# Nanobody mutations at the interface with a bacterial mRNA interferase

Target, a bacterial mRNA interferase: MVKKYCPMQGDIVLLDFNPIRGHEQAGYRPGVVISNNVFNEQTGMVMVCPITSNLKVYPTHYILEDTKKVSGSVLCEHIRSIDYEARNLKFVEKLSDNDLLSVIMLLNSCIEE

Starting nanobody, numbered sequentially: QVQLQESGGGLVQAGGSLRLSCAASGSILSNDWLTWYRQAPGKQREWVATMLNPDSLEYASSVEGRFTLSRDNAKNTVYLQMNSLKPEDTAVYYCNLDQGDNNYWGQGTQVTVSS

Predicted structure:
């Protein structure tokens, strides 16, 4: 038996960010797992920032620089906590250390005074 | 503005094959995300496959190994080759093009797999 996928910090995953509202279009979109590995494993939850393919510069968006599969911007202000077992996640790739550090630093700037 | 048109659906026997096409009225850029979904009557829309770029293809577990994405840049068209079709693959298939601020949907093409 293979072990179920437990998302790790820095993983880019495809997941269904819907439903938000009943009739809105559903979509699998990429997101970055931000929460640390101990949190993810022990809670069955992950904190995820969605990625948009829009590369427009915006203060709380980080444009990914070192990815191989996903090109886009991380929407740090749209972080969500989700039950990853209930939301059929698909692993895509792992962020470089530089991209991950940059995302975490930008997230912290949305939180810390 | 981009318009999408699906084609290639139809009636096929179980074990058969179909190739769906999603033709775009404008350029599909290499980093645009193109996704196939399907919806059977009375069921929620289901993710089938996503092309994140020409070399990065992701499939739902229910279709992996049977369905294959490809694209023809000269025709601005993405294909879904569907092999070893099963009755549970019966649905309307929709393509979606994600260009960031704009999301485009086709009108869908019916696939019916008889046993």
């Amino acid at each position: 038996m293979v072990k179920k996928y437990c998302p790790m910090q820095g993983d880019i995953v495809l997941l269904d960010f819907n439903p938000i509202r009943g009739h809105e279009q559903a979509g699998y979109r990429p997101g970055v797992v931000i929460s640390n590995n101990v949190f993810n494993e022990q809670t069955g939850m992950v904190m995820v920032c969605p990625i948009t393919s829009n590369l427009k510069v915006y203060p709380t968006h980080y444009i990914l620089e070192d990815t191989k599969k996903v090109s886009g911007s991380v929407l740090c202000e749209h972080i969500r906590s989700i039950d990853y077992e209930a939301r059929n996640l698909k692993f895509v790739e792992k962020l470089s250390d530089n991209d991950l550090l940059s995302v975490i630093m930008l997230l912290n700037s949305c939180i810390e005074e | 503005q981009v318009q999408l048109q699906e084609s290639g659906g139809g009636l096929v026997q179980a074990g058969g094959s179909l190739r769906l096409s999603c033709a775009a009225s404008g350029s599909i850029l290499s980093n645009d995300w193109l996704t196939w979904y399907r919806q059977a009557p009375g069921k929620q829309r289901e993710w089938v496959a996503t092309m994140l770029n020409p070399d990065s293809l992701e499939y739902a577990s229910s279709v992996e190994g049977r369905f294959t994405l490809s694209r023809d840049n000269a025709k601005n068209t993405v294909y879904l080759q569907m092999n070893s079709l099963k009755p549970e693959d019966t649905a309307v298939y929709y393509c979606n093009l994600d260009q960031g601020d704009n999301n485009y949907w086709g009108q869908g093409t019916q696939v019916t797999v008889s046993s």

All structures and binding effects described here are computed, not measured.

Variant 1. Leu52→Gln + Tyr59→Phe alters CDR2 of the starting nanobody, the initial working design. Leu52 rests against target Val92, and the Tyr59 backbone hydrogen-bonds to target Lys90. The pair is predicted to impair binding and is dropped. Phe59 keeps the backbone bond, but Gln52 leaves Val92 to hydrogen-bond with target Ser71. Lost hydrophobic packing is the likelier cause, although neither mutation is isolated.

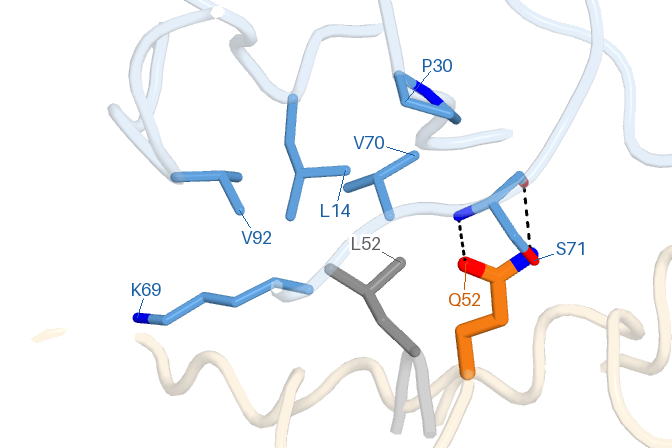
Leu52→Gln near target Val92 and Ser71, with the old side chain in gray, the new one in orange and target residues in blue. Here and below, any dashes link polar atoms that lie close in one sampled model; the text follows the consensus of the predictions, so the two can differ.

Variant 2. Asp32→Asn removes a charge from a CDR1 residue with no stable target contact. It is predicted to be neutral and is not retained. Asn32 likewise stays clear of the target.

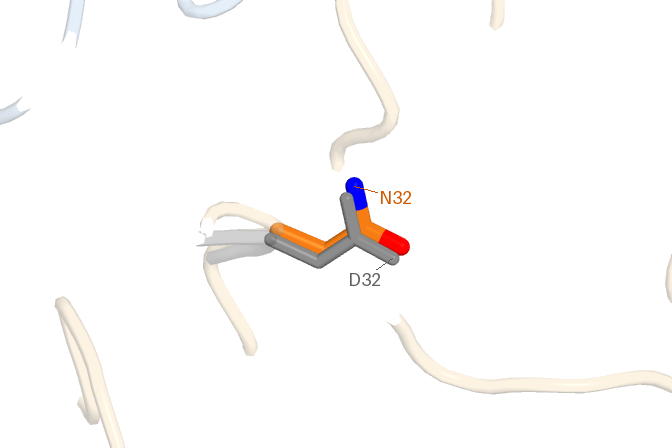
Asp32→Asn, with no target residue close enough to be drawn.

Variant 3. Asn53→Gln lengthens a CDR2 side chain that hydrogen-bonds to the backbone of target Lys69. Predicted binding is essentially unchanged, and Asn53 stays. Gln53 instead forms a backbone-to-backbone bond with target Ser71, apparently an even exchange.

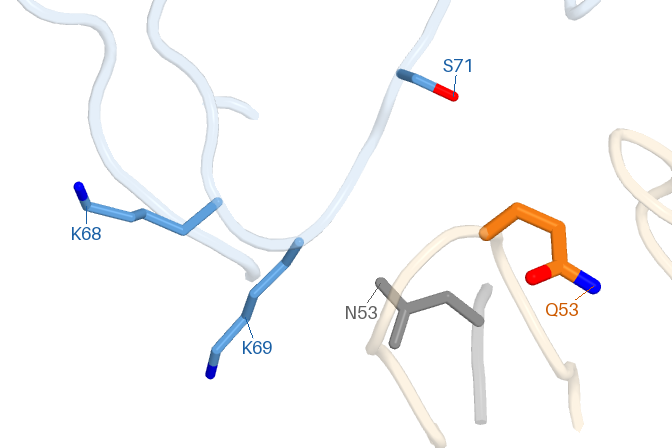
Asn53→Gln with target Lys68, Lys69 and Ser71.

Variant 4. Leu52→Asp + Asn53→Trp + Gly100→Lys replaces residues that contact target Val92, Lys69 and Ser53, respectively, the last through the CDR3 backbone. The combination is predicted to be strongly deleterious and is discarded. No reliable binding pose emerges. A carboxylate beside hydrophobic Val92 is a plausible cause, but either bulky replacement could contribute.

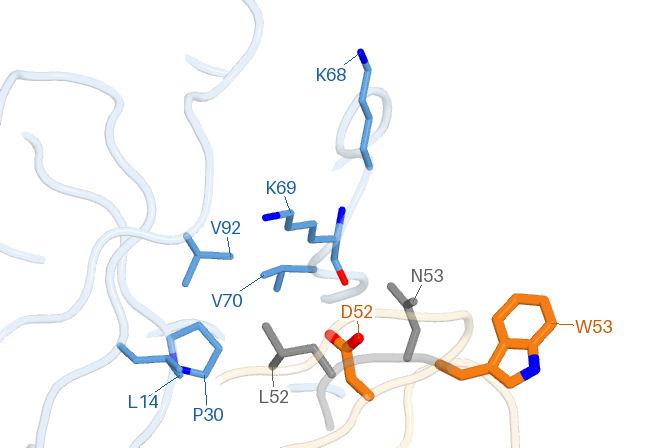
Leu52→Asp + Asn53→Trp laid onto the earlier design's pose, near target Lys69 and Val92.

Variant 5. In Leu29→Ser + Asn53→Ser + Glu58→Val, CDR1 Leu29 has no lasting contact and Asn53 bonds to target Lys69. Glu58, in CDR2, touches target Leu14 and forms salt bridges with Lys69 and Lys90. The set is predicted to be neutral and is not adopted. Ser29 makes no contact and Ser53 only grazes Lys69, while Val58 lies against Leu14 and Lys90. Binder Thr50 now reaches Leu14, and binder Ser61 bonds to Lys90, which may help offset the lost salt bridges.

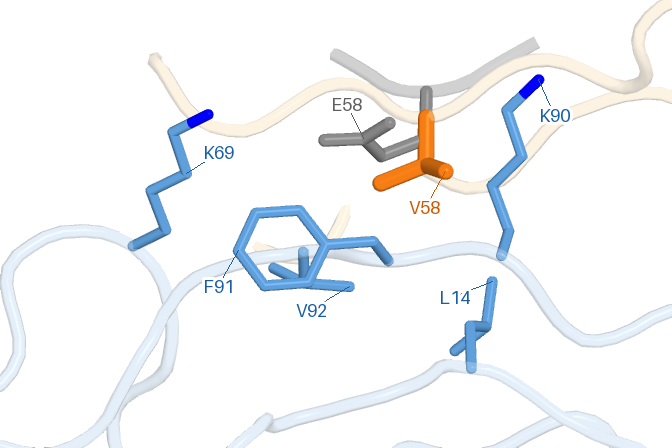
Glu58→Val with target Leu14, Lys69 and Lys90.

Variant 6. Leu52→Lys puts a positive charge in place of the leucine that meets target Val92. This mutation alone is predicted to impair binding severely, so Leu52 remains. The complex cannot be modelled with confidence. Like the earlier glutamine and aspartate, lysine probably suits this nonpolar site poorly, and nearby target Lys69 may add repulsion.

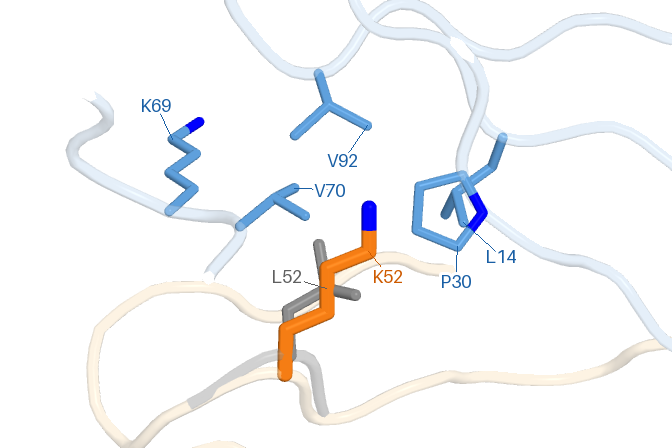
Leu52→Lys laid onto the earlier design's pose, near target Leu14, Lys69 and Val92.

Variant 7. Leu29→Ser by itself changes a CDR1 residue outside the interface. It is predicted to have no appreciable effect and is set aside. Ser29 does not engage the target either.

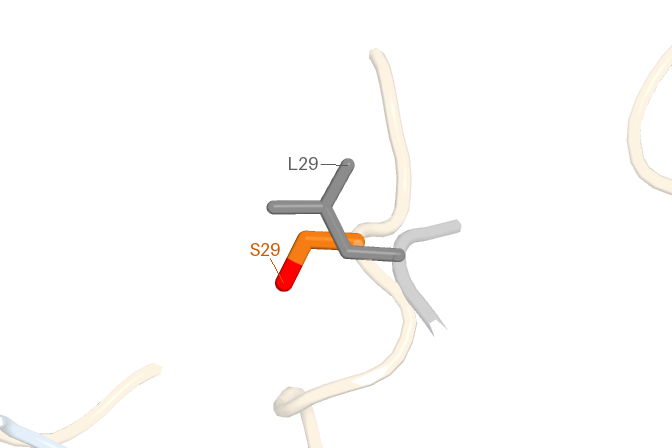
Leu29→Ser, with no target residue within drawing range.

Variant 8. Trp33→Tyr + Glu58→Val + Gly100→Asn spans all three CDRs. Trp33 covers target Pro30, Ile51, Thr52 and Ser53; Glu58 meets Leu14, Lys69 and Lys90; and the Gly100 backbone bonds to target Ser53. The variant is predicted to improve binding and becomes the working design. Tyr33 gives up Ile51 but adds a hydrogen bond to the target Ser71 backbone. Val58 and its neighbors repeat their contacts from variant 5, Asn100 reaches target Asn54, and binder Asp101 gains a bond to Thr52. A ring that both packs and hydrogen-bonds may help, but no mutation can be credited individually.

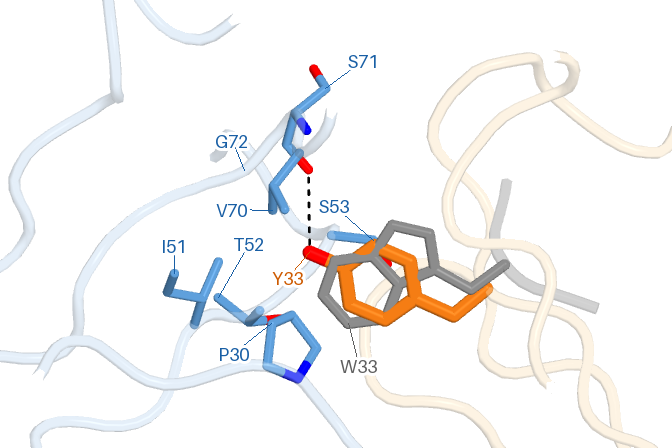
Trp33→Tyr with target Pro30, Ile51, Thr52, Ser53 and Ser71.

Variant 9. Asp101→Tyr replaces a CDR3 residue hydrogen-bonded to target Thr52 and Asn54. The mutation is predicted to be deleterious and is not kept. Tyr101 leans against target Thr52 and Leu75 without those bonds, and framework Ser61 and Glu64 lose their links to target Lys90. Aromatic packing seems a poor substitute for the carboxylate's polar contacts.

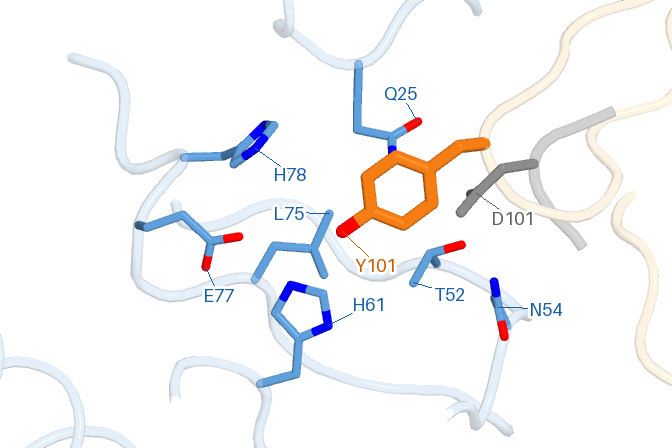
Asp101→Tyr with target Thr52, Asn54 and Leu75.

Variant 10. Asp32→Asn + Asn53→Ser changes a residue that is off the interface and one that bonds to the target Lys69 backbone. Together they are predicted to be beneficial, and both enter the working design. Binder Ser53 preserves the Lys69 bond, while Asn32 just brushes target Ser53. Binder Asn31 gains hydrogen bonds to target Ser71, although Asn100 loses contacts. Both mutations appeared earlier in neutral variants, so the gain may depend on their pairing or on the mutations from variant 8.

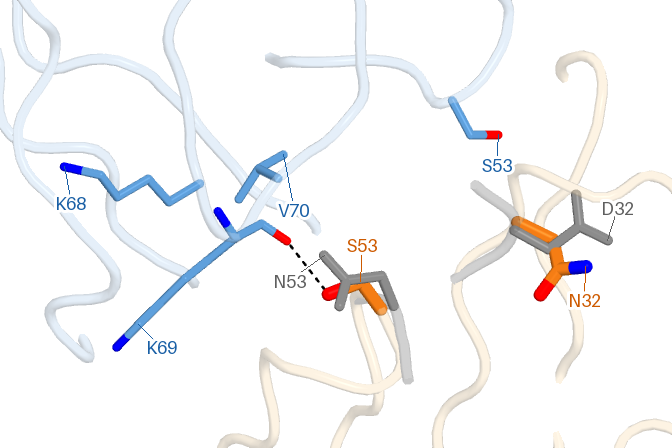
Asn53→Ser + Asp32→Asn with target Ser53, Lys68, Lys69 and Val70.

Variant 11. Asn31→Leu + Ser53→Gln replaces CDR1 Asn31, which hydrogen-bonds to target Ser53 and Ser71, and the CDR2 serine bonded to Lys69. The predicted effect is neutral, leaving the working design as it is. Leu31 nestles against target Ser53, Leu55 and Ser71, Gln53 pairs with Ser71 through the backbone, and binder Pro54 meets target Lys68 to Val70. The added packing may compensate for the lost hydrogen bonds.

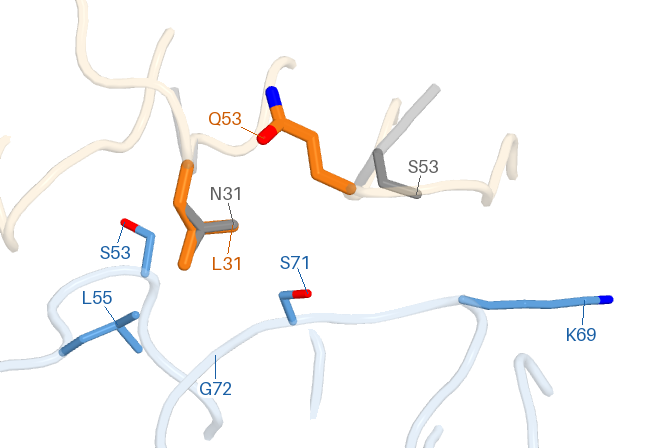
Asn31→Leu + Ser53→Gln with target Ser53, Leu55, Lys69 and Ser71.

Variant 12. Thr50→Ser + Ser53→Leu alters CDR2 residues that touch target Leu14 and bond to Lys69, respectively. The variant is predicted to impair binding and is dropped. Ser50, lacking threonine's methyl group, hardly reaches Leu14. Leu53 makes the same backbone bond to target Ser71 as the tolerated glutamine, which points tentatively to position 50.

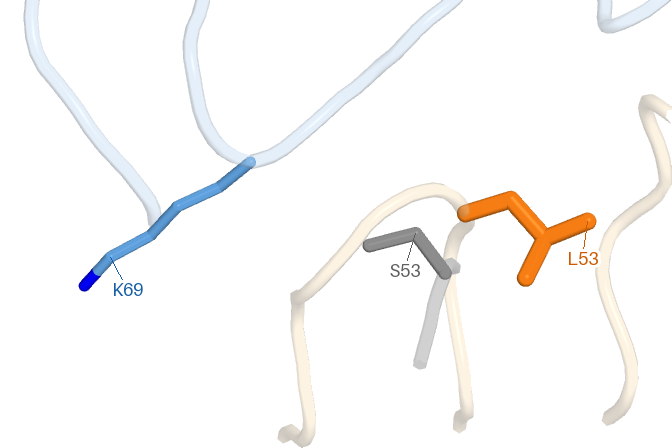
Ser53→Leu beside target Lys69.

Variant 13. In Leu52→Ile + Ser53→Ala + Asp101→Gly, the original residues contact target Pro30 and Val92, target Lys69, and target Thr52 and Asn54, respectively. Predicted binding is greatly impaired, and none is carried forward. Ile52 shifts to Leu14, Val70 and Val92, Ala53 scarcely meets Lys69, and Gly101 offers only a backbone bond to target Ser53. Losing the side-chain hydrogen bonds of Asp101 probably matters, as in variant 9, though the other mutations may add to the cost.

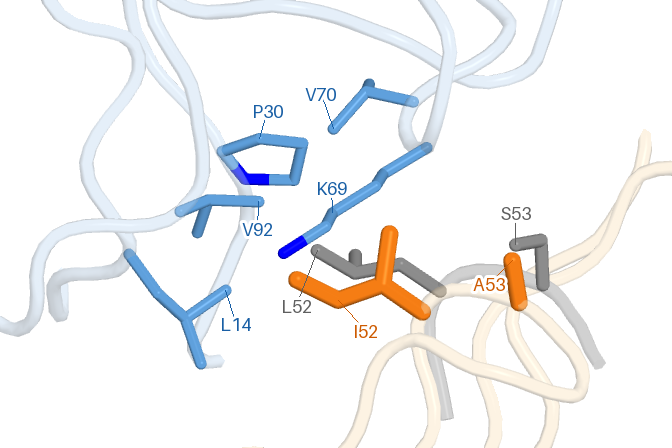
Leu52→Ile + Ser53→Ala with target Leu14, Pro30, Lys69, Val70 and Val92.

Variant 14. Leu57→Pro changes a CDR2 residue that makes no persistent target contact. It is predicted to improve binding and joins the working design. Pro57 also stays off the target, but binder Ser56 now bonds to the Lys69 backbone, and binder Ser53 switches to a backbone bond with target Ser71. Proline may act indirectly by holding the loop in a favorable shape.

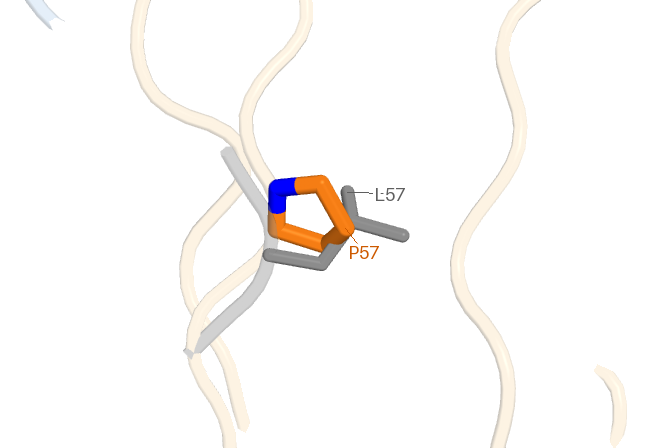
Leu57→Pro, with no target residue near enough to show.

Variant 15. Tyr33→His + Tyr59→Gln + Asp98→Tyr changes the ring contacting target Pro30, Thr52, Ser53 and Ser71, the residue whose backbone bonds to Lys90, and a CDR3 aspartate salt-bridged to target Arg29. The set is predicted to be highly deleterious and is discarded. Gln59 retains its backbone bond, but His33 keeps only Pro30, and Tyr98 lies against Arg29 without pairing its charge. The losses at positions 33 and 98 probably both contribute.

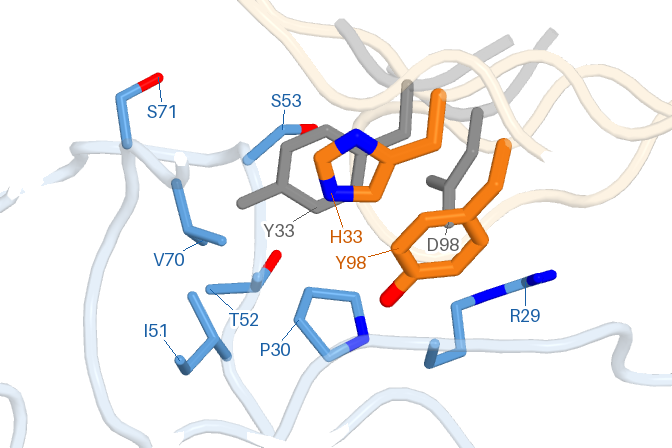
Tyr33→His + Asp98→Tyr with target Arg29, Pro30, Thr52, Ser53 and Ser71.

Variant 16. Ser53→Thr + Val58→Ala enlarges the residue backbone-bonded to target Ser71 and shortens the one against Leu14 and Lys90. This pair is predicted to impair binding and is not adopted. Thr53 keeps its bond and adds packing, whereas Ala58 nearly loses both partners and binder Ser61 releases Lys90. Too little bulk at position 58 is the likelier explanation.

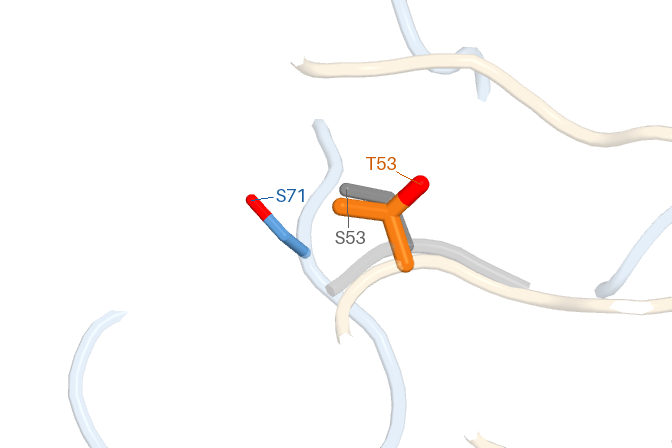
Ser53→Thr beside target Ser71.

Variant 17. Asp98→Gly removes the side chain salt-bridged to target Arg29, at a position whose backbone also bonds to target Ser53. The predicted effect is strongly deleterious, so Asp98 stays. Gly98 makes only marginal contact with target Ala26 and Arg29, the nanobody shifts, and binder Asn31 loses its bonds to Ser71. The salt bridge appears to anchor the pose, and glycine may also loosen CDR3.

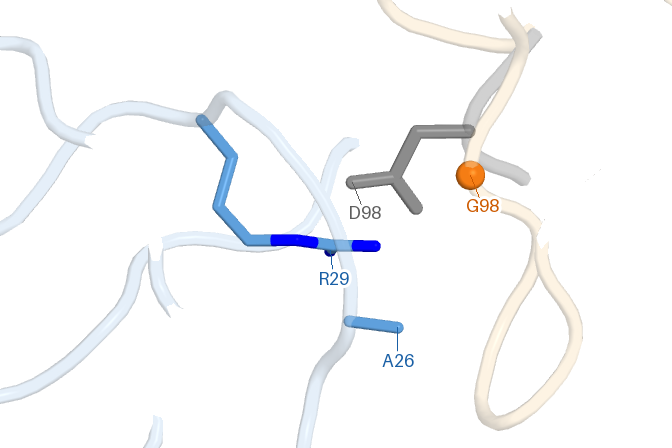
Asp98→Gly near target Ala26 and Arg29, with the old binder laid onto the new pose.

Variant 18. Asn31→Gly + Ser56→Pro replaces the asparagine contacting target Ser53, Leu55 and Ser71 and the CDR2 serine bonded to the Lys69 backbone. The variant is predicted to impair binding sharply and is dropped. Gly31 retains only a faint contact with target Ser53, and Pro56 touches Lys69 without the hydrogen bond. Since the variant with Leu31 was tolerated, lost bulk at position 31 may matter, as may the change at 56.

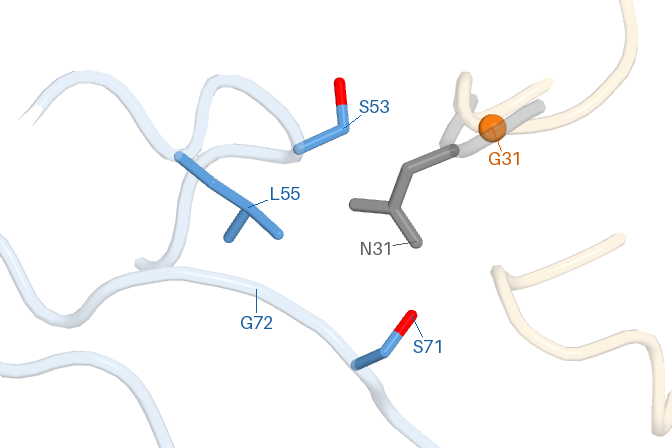
Asn31→Gly with target Ser53, Leu55, Ser71 and Gly72.

The best design is variant 14, which carries Asp32→Asn + Trp33→Tyr + Asn53→Ser + Leu57→Pro + Glu58→Val + Gly100→Asn. It has a confidently modelled interface and is predicted to bind far better than the starting nanobody.

Final sequence: QVQLQESGGGLVQAGGSLRLSCAASGSILSNNYLTWYRQAPGKQREWVATMLSPDSPVYASSVEGRFTLSRDNAKNTVYLQMNSLKPEDTAVYYCNLDQNDNNYWGQGTQVTVSS

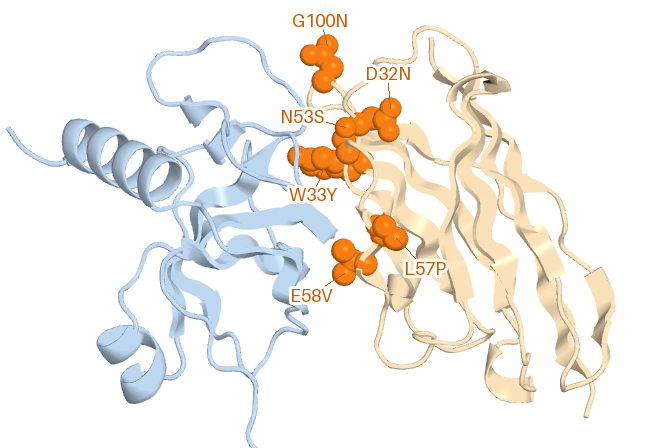
The final complex, with the target in pale blue, the binder in pale orange and side chains that differ from the start as orange spheres.

Against this target, the predictions favor nonpolar packing on the strand residues Leu14, Pro30 and Val92. Binder Leu52, Thr50 and Val58 supply it, together with framework Trp47. They also favor two CDR3 aspartates: Asp98 to pair with target Arg29, and Asp101 to hydrogen-bond with target Thr52 and Asn54. Along the target's Lys69 to Ser71 loop, the preferred arrangement is tyrosine at binder position 33, a side chain of asparagine's or leucine's size at 31, and serines at 53 and 56, with proline at 57 probably shaping CDR2. Binder position 53 accepts several small or polar residues, and position 29 appears to matter little.

The predictions argue most clearly against a charged residue at binder position 52 and against replacing either CDR3 aspartate. With less certainty, because these mutations came in combinations, they also disfavor glutamine at 52, proline at 56 and smaller side chains at 31, 50 and 58, as well as histidine at 33.